The target is a DNA-binding MarR family transcriptional regulator from Pseudomonadota.

Target sequence: MSRNLEALELWRGALVASVRAASPDLSARQLALLLTVYMTPPPHTVRGLAATLAVSKPAITRALDRLGRLGFTKRKRDAEDRRNVLVQRTVKGSVFLHEFGQMVIDAGAVQGALDGARLAASRSAPASPPGAPAAAPPASEPVSAPV

Starting binder sequence: DEEELSEEEVKELAMKLMREFEKEVEKAKKEKGVKKLSSEEFEKLMEEFIEKNPDKFSEKVLEYFLFYYNHNNQYQ

Modelled complex:
């Protein structure tokens, strides 16, 4: 299975799960904006988000209006520079994205099971360990990793 | 009595509060006899935790608290 198809299947699985859970229907722009706010360090400004997404400030504002009505973000004038509008996280938005992240994890688990079945089928050939680097030992864990 | 926390102190406090919140989550799961809280139950618990600690949750602390929640949490 190609890496491109695997990526699309992961995306599809997560989106289908989100639809089944009756999650709010976000546009691609709204979802990209939401993920950018929550996955990158604070602070965030309307101007900065417009630059990051390469989208006009009015388009960002319209997306933030929708996200704000859903309770996923809030806006506040920057006390240190009143020209800036800060875009802040909410508890509701954080919980929503955590749940969405779990849907992505679950979709990846299904994909991993399918890949394992395919690998098991190919291993019925006499190809030994030298032909299958996927059997690499767990020593790929860094020794300095948190233990 | 310091007037304002440094960014490093803000991050440390946010991480400490996240660990305290994780203990509240485990307590709630045990009290309800469940392995996972619903999204609504979890949201309510987090809001209550923040409201109980208003002197610790400045805007900056809350921003990093929620950032860490989405990056490093291991909730069930």
């Amino acid at each position: 299975m190609s890496r491109n198809l695997e990526a699309l299947e992961l995306w599809r699985g997560a989106l289908v799960a989100s639809v089944r859970a009756a999650s709010p229907d976000l546009s691609a722009r709204q979802l990209a904006l939401l993920l950018t706010v929550y996955m990158t360090p604070p602070p965030h400004t309307v101007r900065g988000l417009a630059a990051t997404l390469a989208v006009s400030k009015p388009a960002i504002t319209r997306a933030l209006d929708r996200l704000g009505r859903l309770g996923f973000t809030k806006r506040k004038r920057d006390a240190e520079d009143r020209r800036n509008v800060l875009v802040q996280r909410t508890v509701k938005g954080s919980v929503f994205l955590h749940e969405f992240g779990q849907m992505v994890i679950d979709a990846g688990a299904v994909q991993g099971a399918l890949d394992g079945a395919r690998l098991a089928a190919s291993r019925s050939a006499p190809a030994s360990p030298p032909g299958a680097p996927a059997a690499a030992p767990p020593a790929s864990e860094p020794v300095s990793a948190p233990v | 009595d310091e007037e304002e926390l440094s960014e490093e102190e803000v991050k440390e406090l946010a991480m400490k509060l996240m660990r305290e919140f994780e203990k509240e989550v485990e307590k709630a799961k045990k009290e309800k006899g469940v392995k996972k809280l619903s999204s609504e139950e979890f949201e309510k618990l987090m809001e209550e935790f923040i409201e109980k600690n208003p002197d610790k949750f400045s805007e900056k602390v809350l921003e990093y608290f929620l950032f860490y929640y989405n990056h490093n949490n291991q909730y069930q």

All structures and binding outcomes here are in silico predictions, not measurements.

The first variant is L66V, in the binder's third helix, where the leucine lies against the target's R89, T90 and V91. Predicted binding is much weaker, and the starting design remains the current lead. The binder can no longer be placed with confidence. Valine is shorter and branches close to the backbone, so it probably cannot fill the space that leucine does.

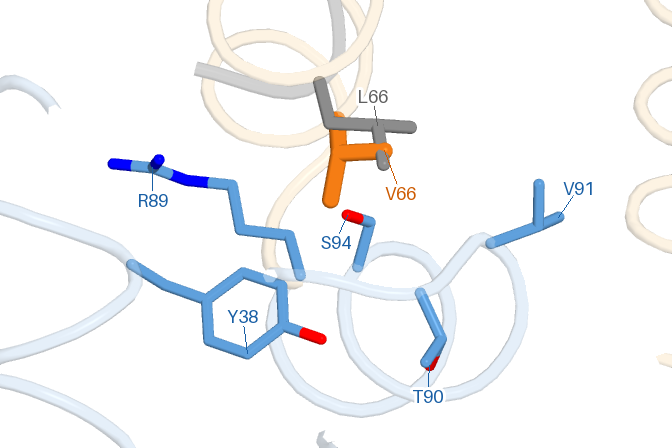
L66V beside the target's R89, T90 and V91, with the old side chain in gray, the new one in orange and target residues in blue. In every panel, a dashed line is a polar contact in that particular model; the description keeps to bonds found in a majority of the models.

S39L changes a serine in the second helix that hydrogen-bonds to the target's E99. The result is a large predicted loss, and the serine stays. Again no reliable complex emerges. Leucine cannot donate that hydrogen bond, and it would likely put a bulky, greasy group next to a carboxylate.

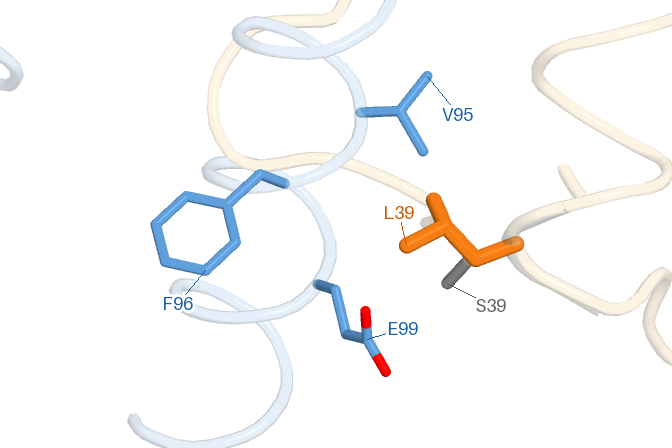
S39L with the target's V95, F96 and E99.

N73Y alters a binder loop residue that has no consistent contact with the target. This variant is a poorer predicted binder and is dropped. The tyrosine only grazes the target's H98, so it adds little, but the contacts do not explain why it does harm.

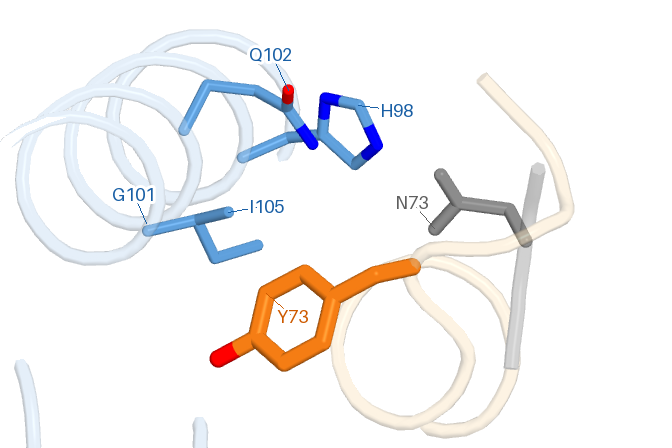
N73Y near the target's H98, G101, Q102 and I105.

E47G removes a second-helix side chain that rests on the target's V91. Predicted binding is about the same, and the change is not kept. Glycine hardly reaches V91, the binder shifts, and its Y75 leaves the target's H98. The glutamate seems to contribute little.

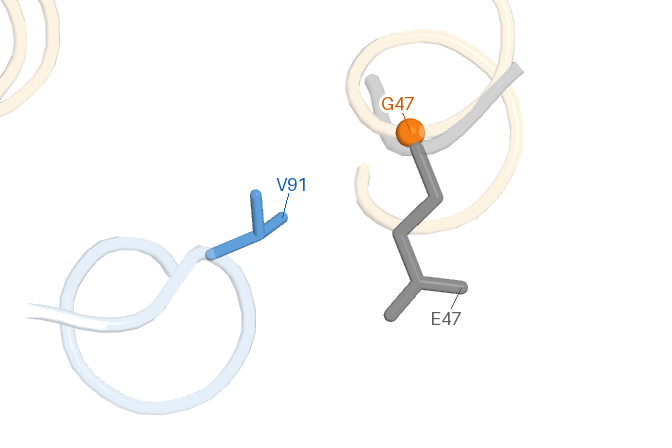
E47G next to the target's V91.

K36R+Y69A pairs a loop change with one in the third helix. The lysine has no stable partner, while the tyrosine covers the target's S94, V95 and H98. The modelled interaction gets stronger, and this variant becomes the current lead. R36 now reaches the target's Q102, and A69 just brushes S94. The arginine may add a useful contact, or losing the ring may let the helix settle better; the two effects cannot be separated.

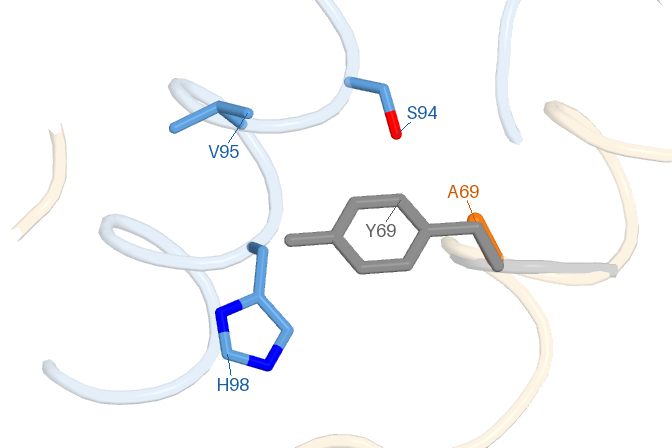
Y69A with the target's S94, V95 and H98.

L66Y puts an aromatic ring in place of the leucine that meets the target's R89, T90 and V91. The predicted effect is strongly negative, so leucine is retained. The complex has no dependable arrangement. With both a smaller and a larger residue faring badly, this site appears to select for leucine's size and shape.

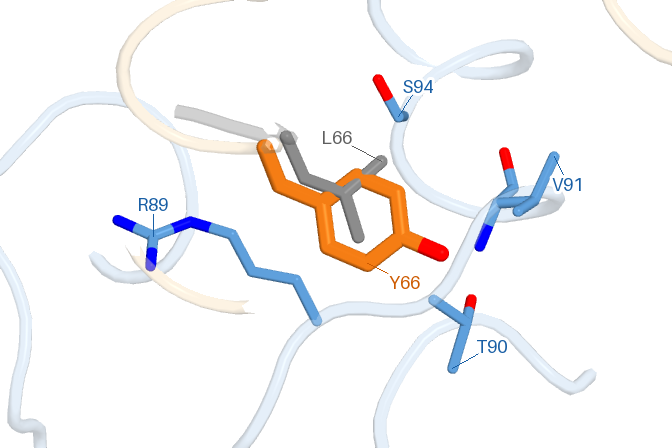
L66Y among the target's R89, T90, V91 and S94.

E59Q neutralizes a third-helix glutamate that forms a salt bridge with the target's K76. There is no appreciable predicted change, and the current lead stands. The glutamine leans on the target's Q88 instead. Either the ion pair is worth little, as is common for exposed ones, or the new contact makes up for it.

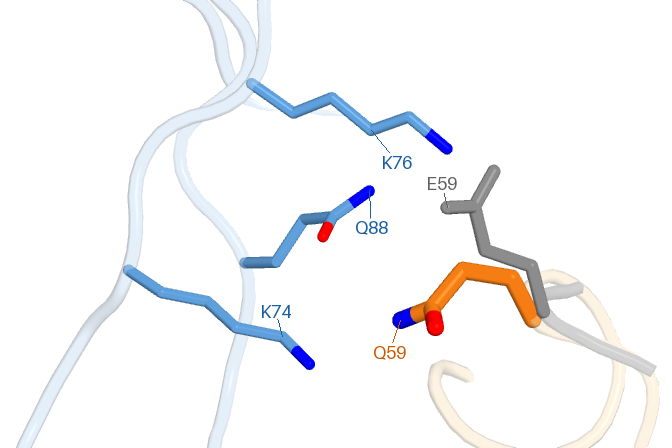
E59Q with the target's K74, K76 and Q88.

E43K reverses the charge of a second-helix residue lying along the target's K92 and V95. Predicted binding is weaker, and the variant is set aside. The lysine keeps V95 but loses K92; the binder's E47 also leaves V91, while its F42 gains H98. Repulsion between the two lysines is a plausible cause.

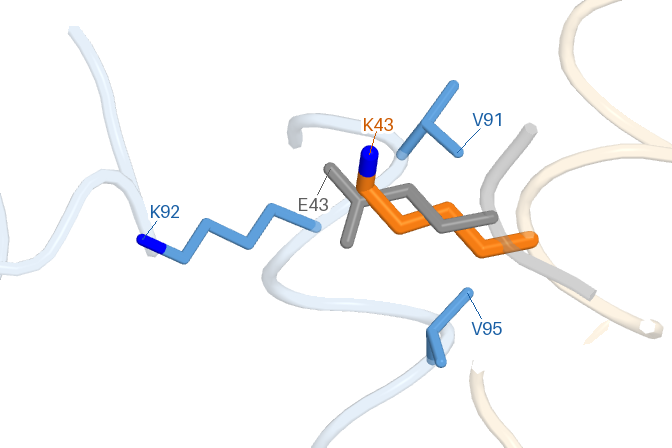
E43K facing the target's V91, K92 and V95.

Y64W enlarges a third-helix aromatic that sits on the target's P42. This brings a predicted gain and is carried forward. Tryptophan spans both P41 and P42 in that target loop. Proline rings stack well against aromatic faces, and the broader indole probably profits from covering two of them.

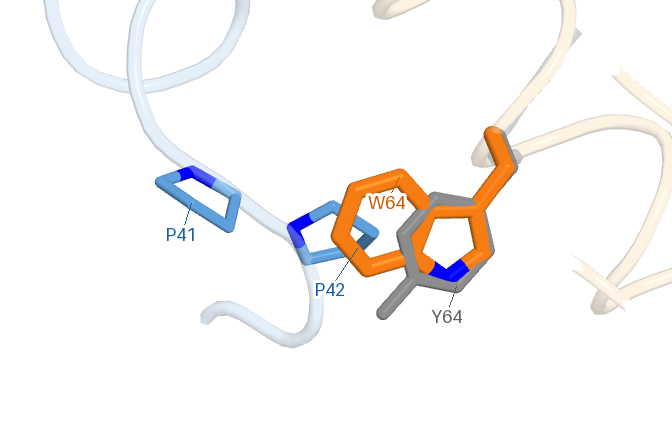
Y64W beside the target's P41 and P42.

F67Y adds a hydroxyl to the binder ring that contacts the target's M39, T40, P41, P42 and R89. The variant is a better predicted binder and takes over as the current lead. Tyrosine holds all those contacts except M39, and the binder's terminal Q76 now touches and hydrogen-bonds to the target's H98. No hydrogen bond appears for the hydroxyl itself, so the benefit may come from a small adjustment in how the helix sits.

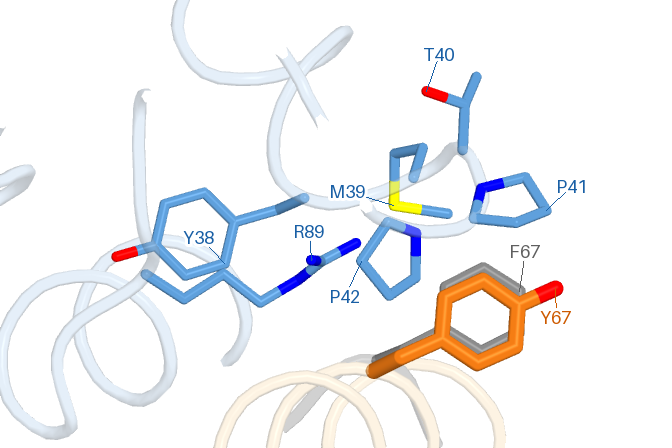
F67Y with the target's Y38, M39, T40, P41, P42 and R89.

F42M swaps a second-helix ring that rests on the target's V95 for a flexible chain. The predicted effect is neutral, and phenylalanine stays. Methionine still meets V95, although the binder's E43 no longer does. A sizeable hydrophobic group seems sufficient here, aromatic or not.

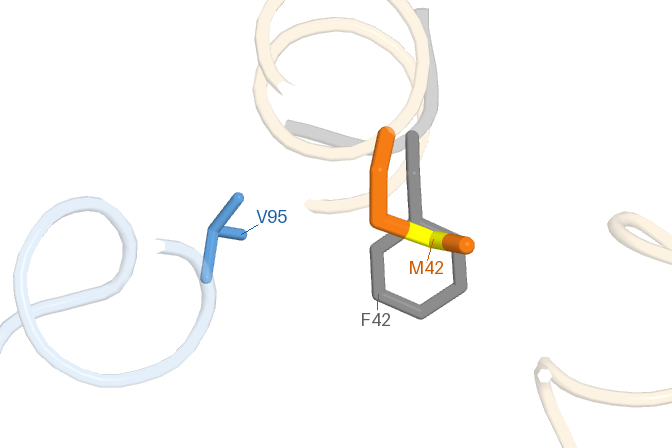
F42M against the target's V95.

E43D+E47R changes two second-helix glutamates, the first touching the target's K92 and V95 and the second its V91. The modelled interaction gets weaker, and neither change is kept. D43 reaches V95 but not K92, and R47 stays on V91. The binder's R36 gains a hydrogen bond to Q102, but its Q76 loses H98. Parting from K92 echoes E43K, though the new positive charge at 47 could equally be responsible.

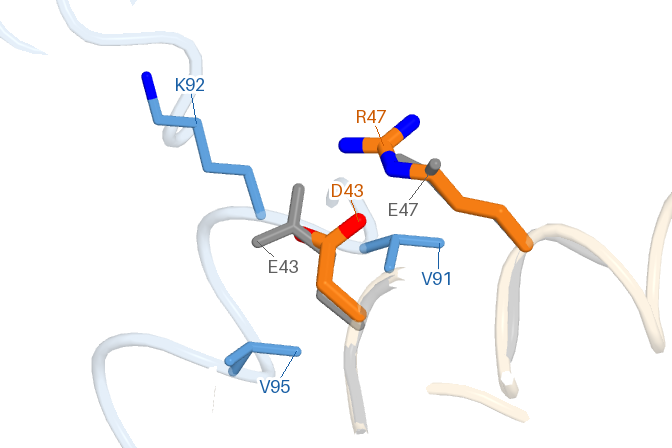
E43D+E47R with the target's V91, K92 and V95.

I50T+E63P combines changes in two helices. The isoleucine only skims the target's V91, whereas the glutamate contacts the target's P42, Q88 and R89, making both a salt bridge to R89 and a hydrogen bond to its backbone. Predicted binding is far weaker, and the pair is discarded. No trustworthy binding mode remains. Proline is the likelier culprit, since it removes those polar bonds and tends to break helices, but a role for the threonine cannot be excluded.

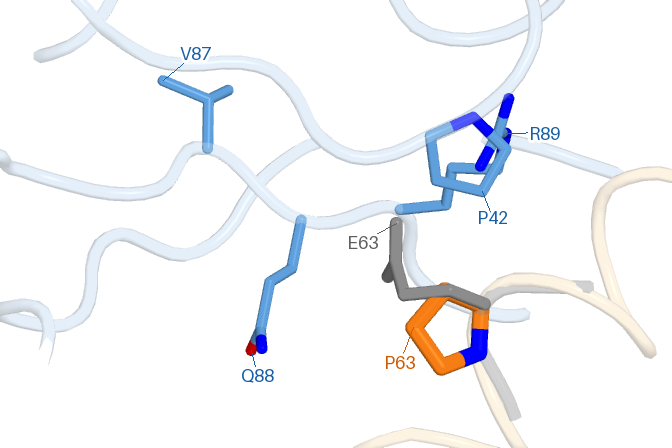
E63P near the target's P42, V87, Q88 and R89.

E63D shortens that same R89-bound glutamate by one carbon. Predicted binding is essentially unchanged, so the current lead keeps E63. Aspartate preserves the salt bridge, the backbone hydrogen bond and the contacts with P42 and Q88, giving up only some packing against R89. The carboxylate appears to matter more than the length of its linker.

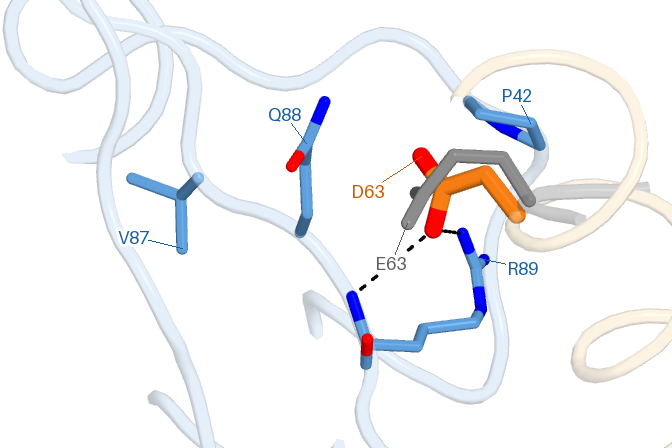
E63D with the target's P42, V87, Q88 and R89.

Y75L changes a residue in the binder's tail that, in the current lead, has no persistent target contact. The predicted effect is positive, and the change is adopted. Leucine settles against the target's H98, while the binder's Q76 loses its hold there. Elsewhere on the binder, F42 gains H98, R36 hydrogen-bonds to Q102, and Y67 picks up the target's M39. The smaller side chain may fit beside the histidine more easily and let the rest of the interface close up.

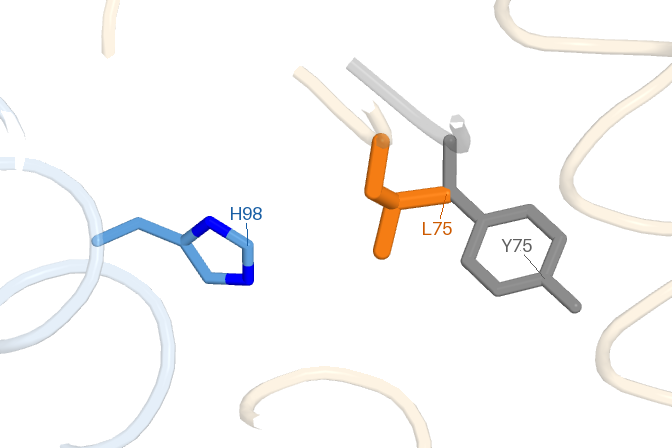
Y75L next to the target's H98.

E43Q removes the charge, but keeps the length, of the glutamate lying on the target's K92 and V95. The modelled interaction holds level, and the change is not taken up. Glutamine keeps both contacts, while elsewhere the binder's E4 comes close to the like-charged target E80. Taken with the lysine and aspartate variants, this suggests that staying against K92 counts for more than carrying a negative charge.

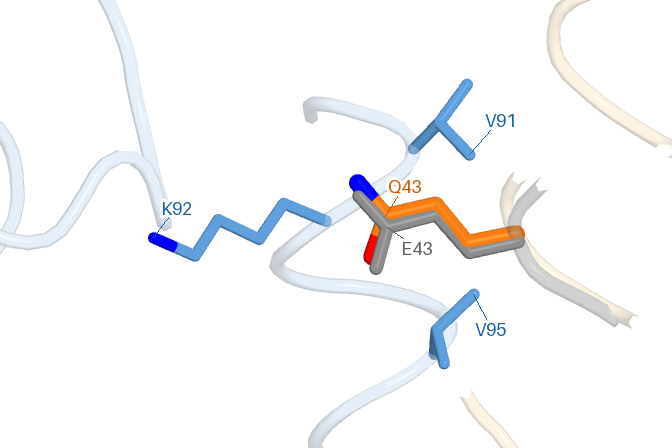
E43Q with the target's V91, K92 and V95.

M46T+H71L changes a second-helix methionine that contacts the target's V91 and a third-helix histidine that lies against the target's M39 and hydrogen-bonds to its backbone. This is a much poorer predicted binder, and the current lead stands. Threonine still meets V91, but leucine loses the hydrogen bond and makes only glancing contact with M39. The binder's A69 also loses a backbone hydrogen bond to H98, and new contacts from its R36 to E99 and its Q76 to H98 do not compensate. Losing the histidine anchor is a likely cause, though the smaller residue at 46 may share the blame.

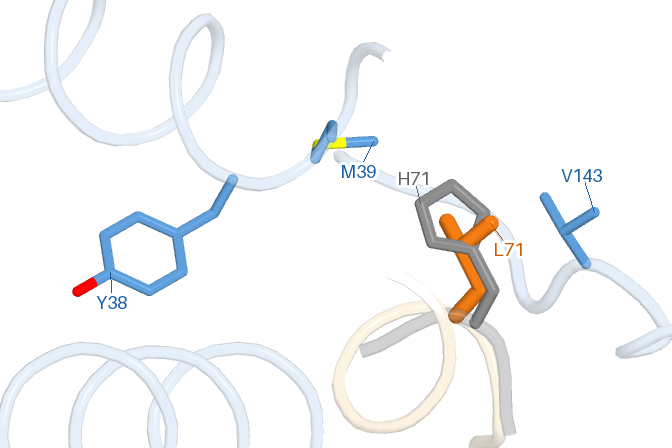
H71L with the target's Y38, M39 and V143.

E59T replaces the salt-bridge partner of the target's K76 with a short polar residue. There is neither a clear predicted gain nor a loss, and glutamate is retained. Threonine makes only faint contact with K76 and Q88, and the binder's Y67 slips off R89. As with E59Q, the salt bridge looks dispensable.

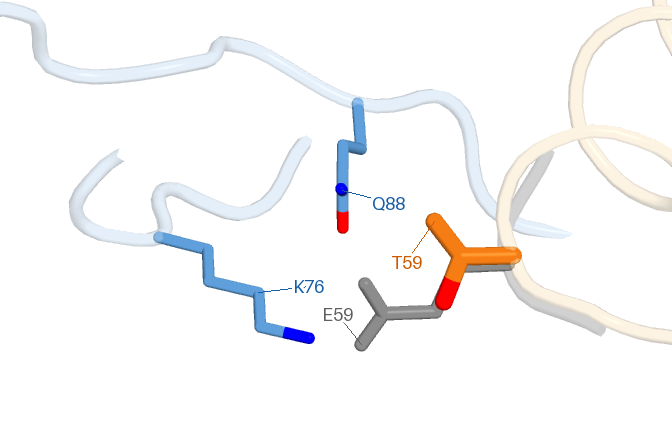
E59T near the target's K76 and Q88.

E63L puts a hydrophobic side chain where the glutamate touches the target's P42 and Q88 and bonds to R89. The predicted loss is large, and the variant is not carried forward. The binder's position on the target becomes uncertain. Leucine suits a helix well, so the likely problem is that it can neither pair with the arginine nor bond to its backbone, both of which aspartate manages.

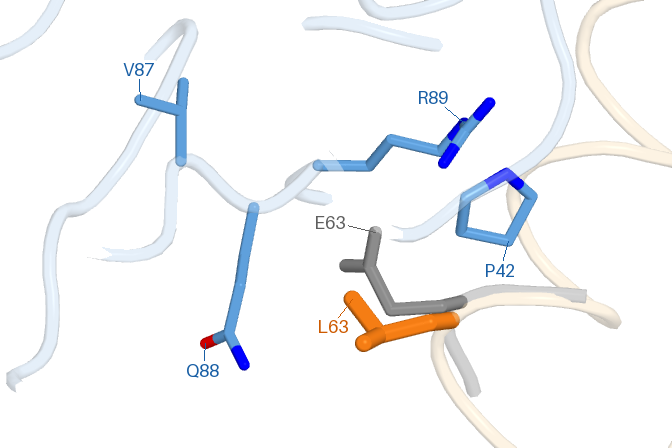
E63L beside the target's P42, V87, Q88 and R89.

The best design overall carries K36R+Y64W+F67Y+Y69A+Y75L. It is a far better predicted binder than the starting design, with a confidently modelled interface.

Final binder sequence: DEEELSEEEVKELAMKLMREFEKEVEKAKKEKGVKRLSSEEFEKLMEEFIEKNPDKFSEKVLEWFLYYANHNNQLQ

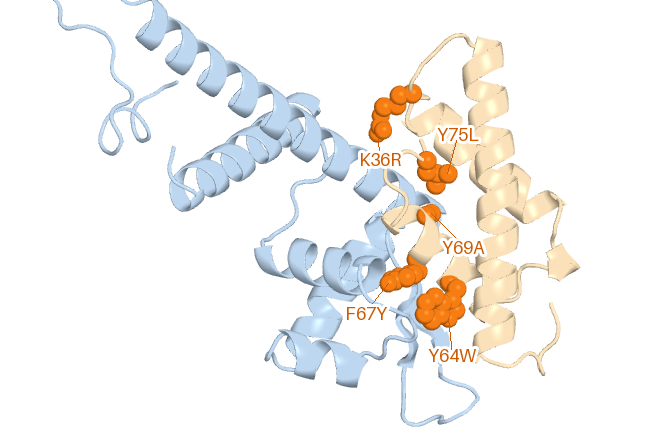
The final complex, with the target in pale blue, the binder in pale orange and the side chains that differ from the start as orange spheres.

The predictions favor a binder whose third helix grips the target's M39–P42 and Q88–V91 stretches. They call for leucine at binder position 66, against R89, T90 and V91, and an acid of either length at 63 to engage R89. The target's two prolines are best covered by tryptophan at 64 and tyrosine at 67. H71, bonded to the backbone of the target's M39, looks worth keeping along with M46, though they were only changed together. N70 bonds to the target's S94 but is untested.

Along the target helix running from V91 to Q102, the models favor a hydrophobic residue at binder position 42, glutamate or glutamine at 43, leucine at 75, and R36 together with A69. Positions 47 and 59 appear more forgiving. The changes they disfavor are valine or tyrosine at 66, loss of the acid at 63, leucine in place of S39, lysine at 43 and tyrosine at 73.